Designing a minibinder against a fungal oxidoreductase

The target is an oxidoreductase, or possibly one domain of it, from the leotiomyceta group of fungi. Its binding site is an exposed strand flanked by largely hydrophobic helical surfaces, with charged residues around the rim.

Target sequence: MLKNTDAEYPPTLIFTSATAALKGSANCASFATGKFAMRALAQSLAREFGPKGIHVNHAIIDGVIDIERTAHYKFDHPEAKIKPEAIADAYWYLHTQPRTCFTNEIDMRPAVEKW

Starting binder sequence: NELAKLIKKIAKEMGLEPFIEELKLENGVAPMIVVMKGDDDDPDEYEEMKELVPIVMPILQKRLQ

This is the structural model for those sequences.
């Protein structure tokens, strides 16, 4: 594709968070507030720094990542965990987006996971 | 860098524990990845997110080179 655009890719800030939706329970108000605070921070920085050419994104990893820490999680389906290489591909896509189309939030989830 | 300092300051004011990793290249700035933990977050989940970072950053670095 266009190798000479690699030096022109914008600075990219990727907030990486995990699934944490415990909405509606009595003990989740402070937890939900904290998660919304992180999302609000990412949005605020995107609004402030986007015009300065900095791509700010909030990436939600809505599944178990296939890494050594999670090896003990056993699933029947071979595609139940998110491959870290697939996350890297998504982050590369974010980093290489044109200034005319910054993605502010993505939600990544195994296709087979019920949610 | 100044953005990382700002993020750390704001995270502490919000009661969040930040983890920030950035790549630096001679001719540019690579992606910066931020992971945060609040008081109610599962610590195993936070560690999982942090362990992702050293796996994806080298992949991104190779593509920038």

The binder has 65 residues. Its second strand pairs with target T12, I14 and T16, its first helix lies against target L41 and F49, and its second helix runs from target R69 to W92. The structures and changes in binding that follow all come from computation, with nothing measured. Each round alters the incumbent, the best binder so far.

What happens in round 1 with E2S, at the start of the first helix?

Result: Predicted affinity increases, and E2S is carried forward. Neither glutamate nor serine holds a steady contact with the target, so the contacts do not explain the gain. Serine often suits the beginning of a helix and may help the binder's own fold.

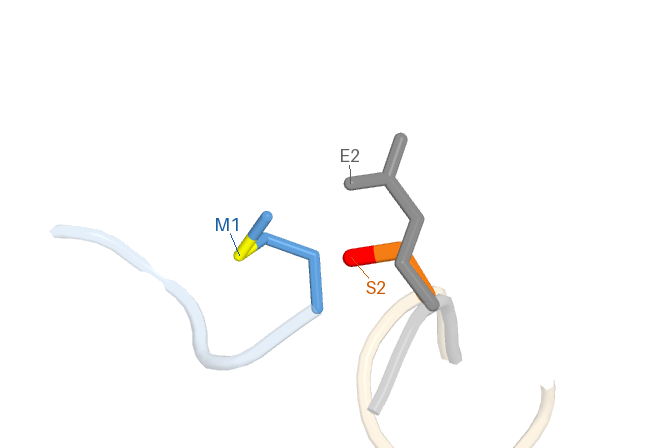
E2S is shown with target M1, with the old side chain in gray, the new one in orange and the target in blue. Each close-up shows one of several predicted models, with close polar atoms joined by dashes; a bond that most other predictions lack is treated as absent in the text.

How does round 2 fare with E22M+D39P, in the first strand and a loop?

Result: The binder is more likely to bind, by the model, and both substitutions join the incumbent. Neither position steadily touches the target before or after, though binder L64 gains a contact with target Y9. A stiffer loop or reduced negative charge might help, but neither substitution can be credited alone.

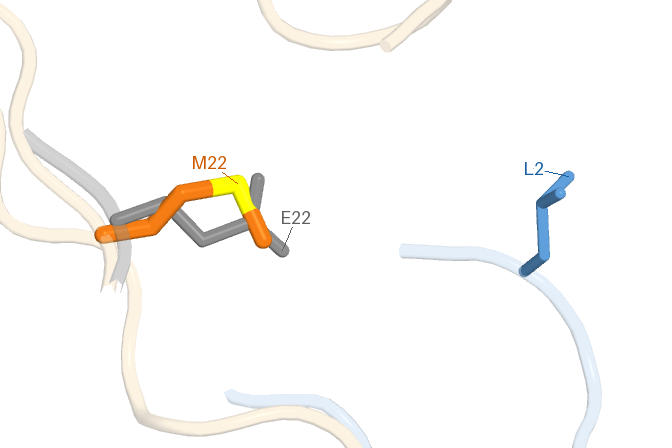
E22M is shown with target L2.

Round 3 puts I59Q+R63P near the end of the second helix. What would you expect?

Result: The pair is predicted to be strongly deleterious and is dropped. Glutamine keeps isoleucine's contact with target A88 but loses E85. Proline gives up arginine's salt bridge to target D89 and only grazes target W92, which binder L64 also releases. Lacking a backbone amide hydrogen, proline plausibly disrupts the helix, although its effect is not isolated.

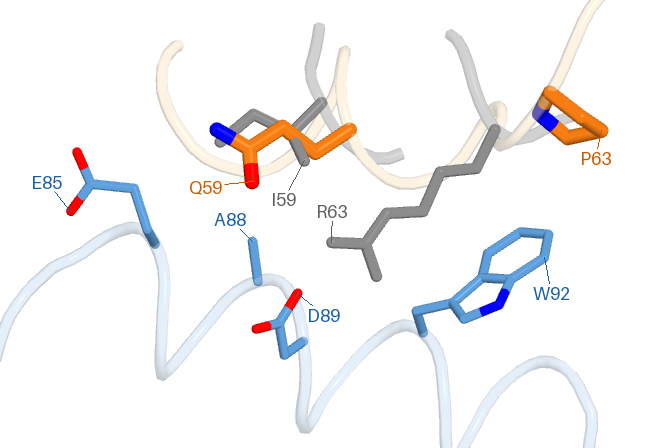
I59Q+R63P is shown with target E85, A88, D89 and W92.

What about N1Y+L3A, at the amino terminus, in round 4?

Result: Predicted affinity decreases sharply, and the incumbent stands. Asparagine only brushes the target, and tyrosine finds no steady partner. Leucine's contact with target F49 gives way to alanine's with P11, and the pose shifts. Binder I10 moves from target L41 to L45 and F49, while binder I7 and M14 lose target F15 and A37, respectively. The leucine may hold this helix in register, but either substitution could contribute.

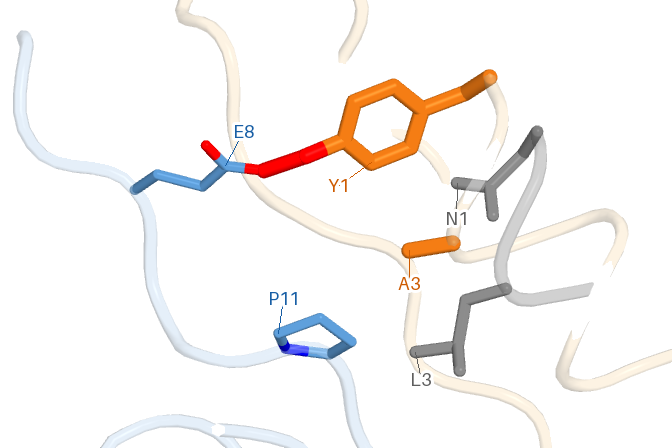
N1Y+L3A is shown with target E8 and P11, the old binder overlaid on the new pose.

Round 5 brings E48I+V56L to the second helix. Which way does it go?

Result: By the model, this binder is less likely to bind, so it is set aside. Isoleucine rests against target R69 and T70 but cannot make glutamate's hydrogen bond to the target I65 backbone. Leucine reaches beyond valine's partner, target A88, to P84, I87 and Y91, while binder M49 loses target I65. The added bulk may unseat the helix even as it makes new contacts.

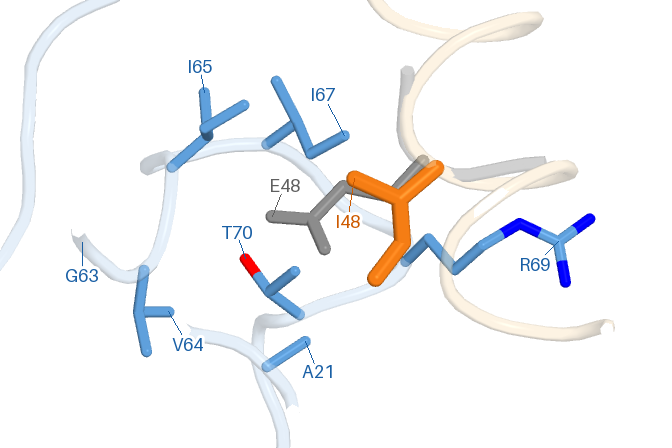
E48I is shown with target residues including I65, I67, R69 and T70.

What does P31I, in the second strand, do in round 6?

Result: It is predicted to be beneficial and enters the incumbent. Isoleucine lies against target H95, as proline does, and neighboring binder A30 gains a backbone hydrogen bond to target T12, though binder L64 loses target Y9. A beta-branched residue suits a strand better than proline, which probably lets the pairing extend.

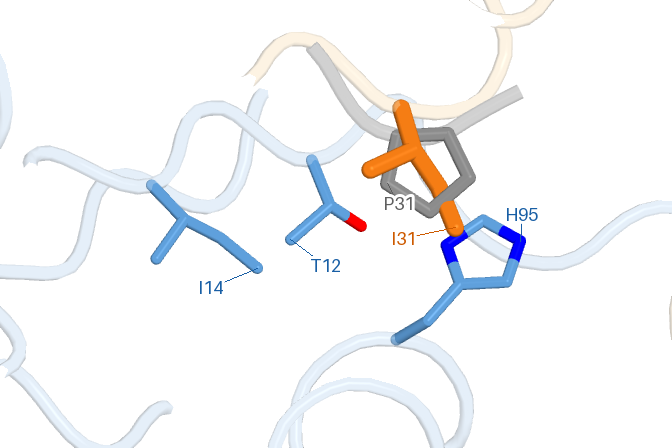
P31I is shown with target T12, I14 and H95.

In round 7, how does the second helix respond to L60D?

Result: Predicted affinity decreases, and leucine stays. Leucine nestles against target Y91 and W92, whereas aspartate makes no lasting contact. A short, charged side chain is costly to strip of water and seems a poor partner for these aromatic rings.

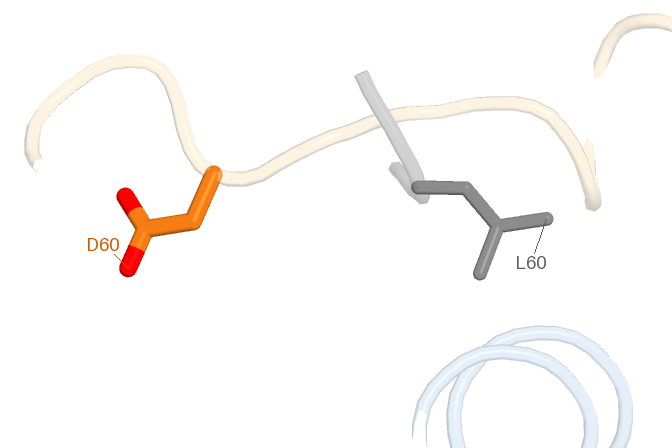
L60D is shown with the old binder overlaid on the new pose and no target residue near enough to draw.

Round 8 tries E47Y, earlier in that helix. What follows?

Result: The substitution is predicted to be neutral and is not kept. Both side chains lean on target R69. Binder D44 and E51 supply the salt bridges to that arginine, which may make a further acid unnecessary.

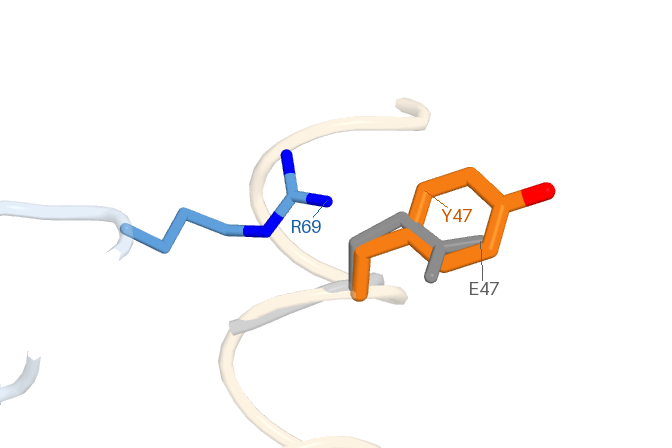
E47Y is shown with target R69.

And D40G, in the loop after the second strand, in round 9?

Result: Predicted affinity is about the same, so the incumbent remains. Aspartate and glycine both merely skim target S30 and F31, suggesting little depends on this side chain. Next door, binder D41 trades its salt bridge to target K35 for contact with F31.

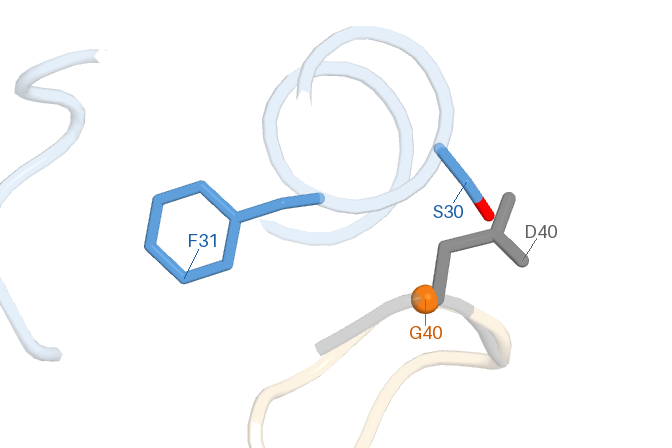
D40G is shown with target S30 and F31.

What comes of A30K+E45A, in the second strand and second helix, in round 10?

Result: The binder is about as likely to bind, by the model, and neither substitution is retained. Lysine preserves the backbone bond to target T12 and adds a salt bridge to D6. Alanine forfeits glutamate's contact with target A18 and its bridge to K35. These effects may cancel, or both may be small.

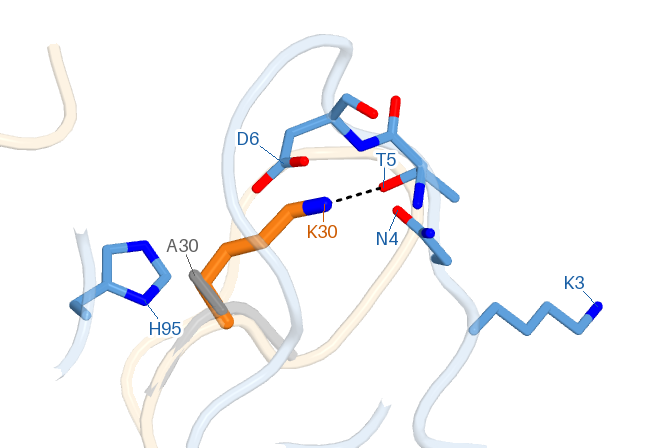
A30K is shown with target K3, N4, T5, D6 and H95.

Round 11 reverses a charge in the second helix with R63E. What is your guess?

Result: The reversal is predicted to be neutral, and arginine stays. The salt bridge to target D89 disappears, but glutamate still lies against target W92. That bridge therefore looks dispensable, and its loss alone is unlikely to explain round 3.

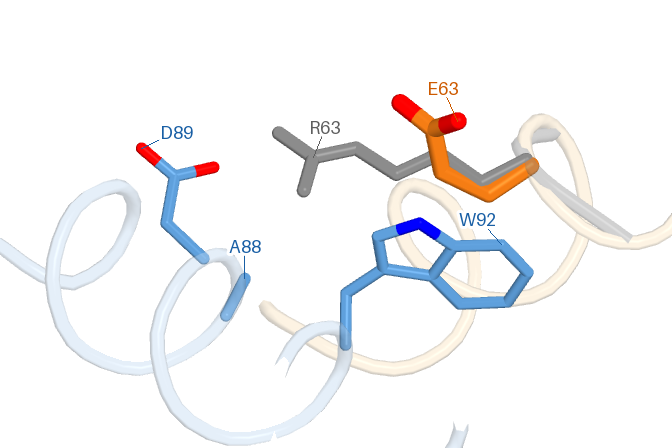
R63E is shown with target A88, D89 and W92.

How does A30P, at the start of the second strand, fare in round 12?

Result: It is predicted to be deleterious and is discarded. Proline keeps the backbone bond to target T12 and adds contacts with target M1, N4 and P11, so the contacts offer no clear reason. Its rigid ring may strain the entry to the strand.

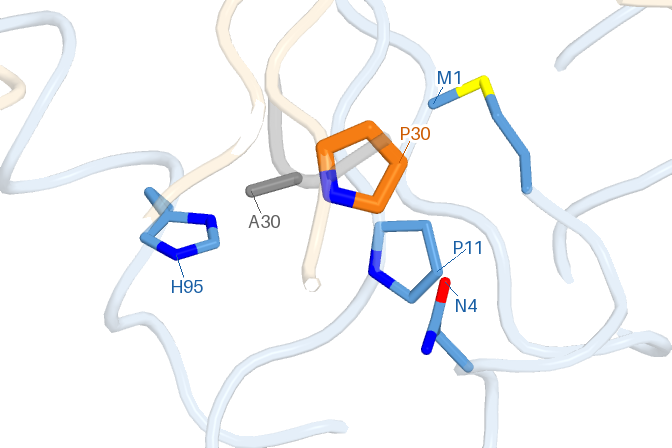
A30P is shown with target M1, N4, P11 and H95.

Round 13 combines L6Y+I33V, in the first helix and second strand. What is the effect?

Result: Predicted affinity holds roughly level, and the incumbent is unchanged. Tyrosine retains leucine's contact with target F49 and adds L45, while valine meets target Y91 just as isoleucine does. Both appear to preserve the hydrophobic fit.

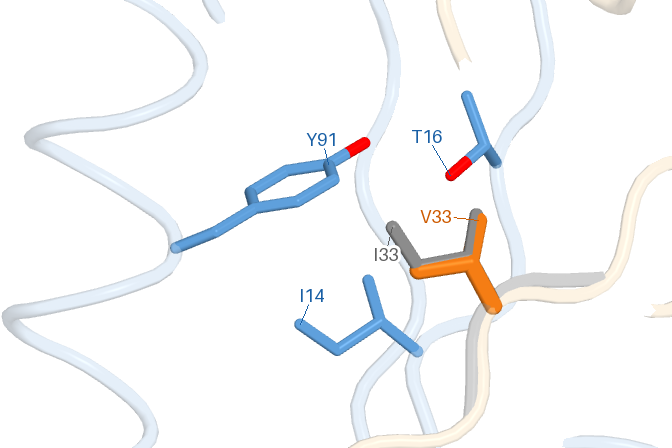
I33V is shown with target I14, T16 and Y91.

What does round 14 yield with L25H, in the loop between the strands?

Result: By the model, binding is about as likely as before, and leucine remains. Neither residue steadily engages the target, which may explain the indifference.

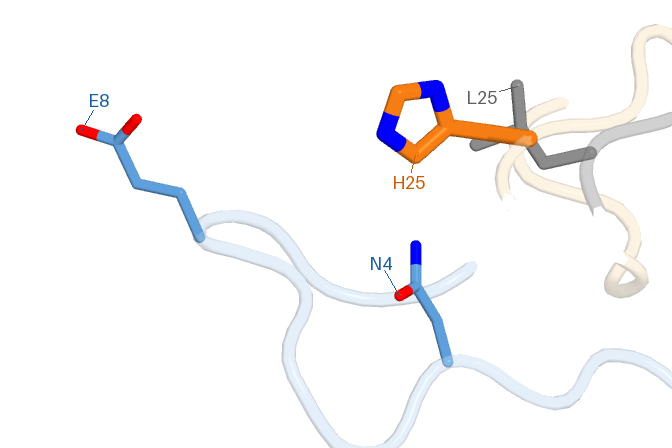
L25H is shown with target N4 and E8.

Where does I59V, in the second helix, lead in round 15?

Result: This substitution is predicted to be neutral and is passed over. The smaller valine keeps target A88 and lets go of E85, suggesting that the latter contact contributes little.

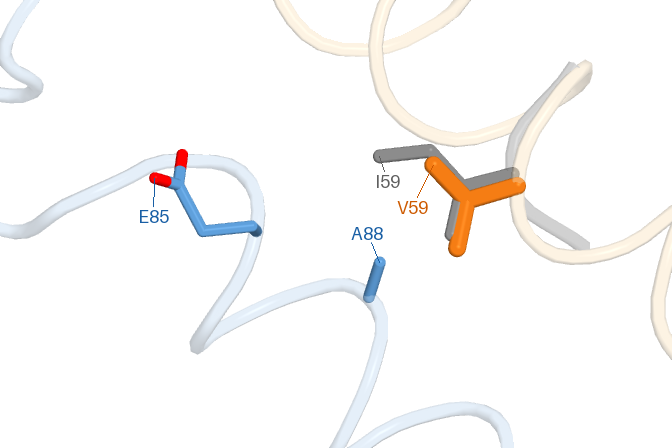
I59V is shown with target E85 and A88.

Round 16 places E48A+R63Y in the same helix. How does it compare?

Result: Predicted affinity is essentially unchanged, and the pair is not adopted. Alanine loses the hydrogen bond to target I65 and the packing against I65 and T70. Tyrosine stays against target W92 and replaces the D89 salt bridge with a hydrogen bond. Unless tyrosine compensates, binder E48 is dispensable, which would point to the added bulk as the trouble in round 5.

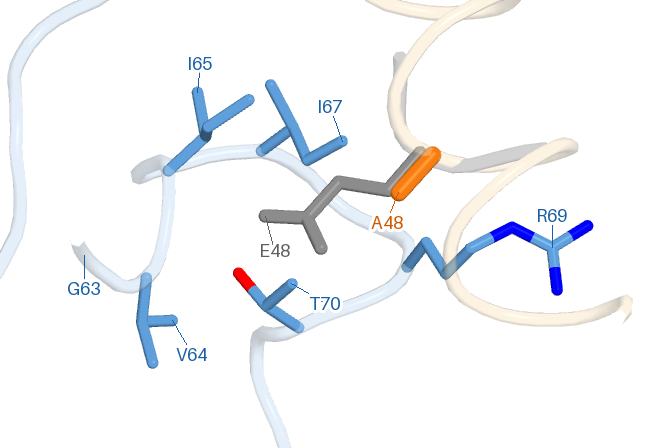
E48A is shown with target residues including I65, I67, R69 and T70.

The best design is the incumbent from round 6, carrying E2S+E22M+P31I+D39P. By the model, it is far more likely to bind than the starting binder, and its interface is predicted with confidence.

Final binder sequence: NSLAKLIKKIAKEMGLEPFIEMLKLENGVAIMIVVMKGPDDDPDEYEEMKELVPIVMPILQKRLQ

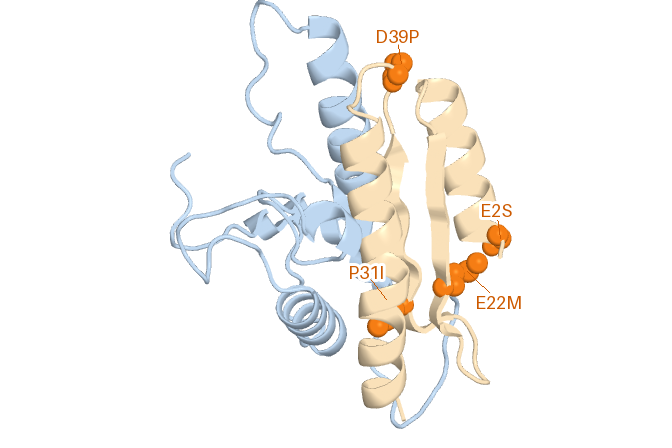
The final complex is shown with the target in pale blue, the binder in pale orange and the substituted side chains as orange spheres.

What, then, does this target want? The predictions favor a regular strand at binder positions 30 to 36, paired with target T12, I14 and T16, with isoleucine at 31. They favor hydrophobic side chains on either side: binder L3, L6, I7, I10 and M14 against the surface around target L41 and F49, and binder M49, L52, V56, L60 and L64 along the stretch from target I65 to W92. Away from the interface, they favor serine at binder position 2 and the pair M22 and P39.

Binder acids face target K35 and R69, yet the charged binder positions 40, 47 and 63 each accept a replacement with little predicted effect. The predictions argue against proline at 30 or 31 and aspartate at 60. Less certainly, because these come from paired substitutions, they also argue against proline at 63, a shortened side chain at 3, and isoleucine at 48 together with leucine at 56.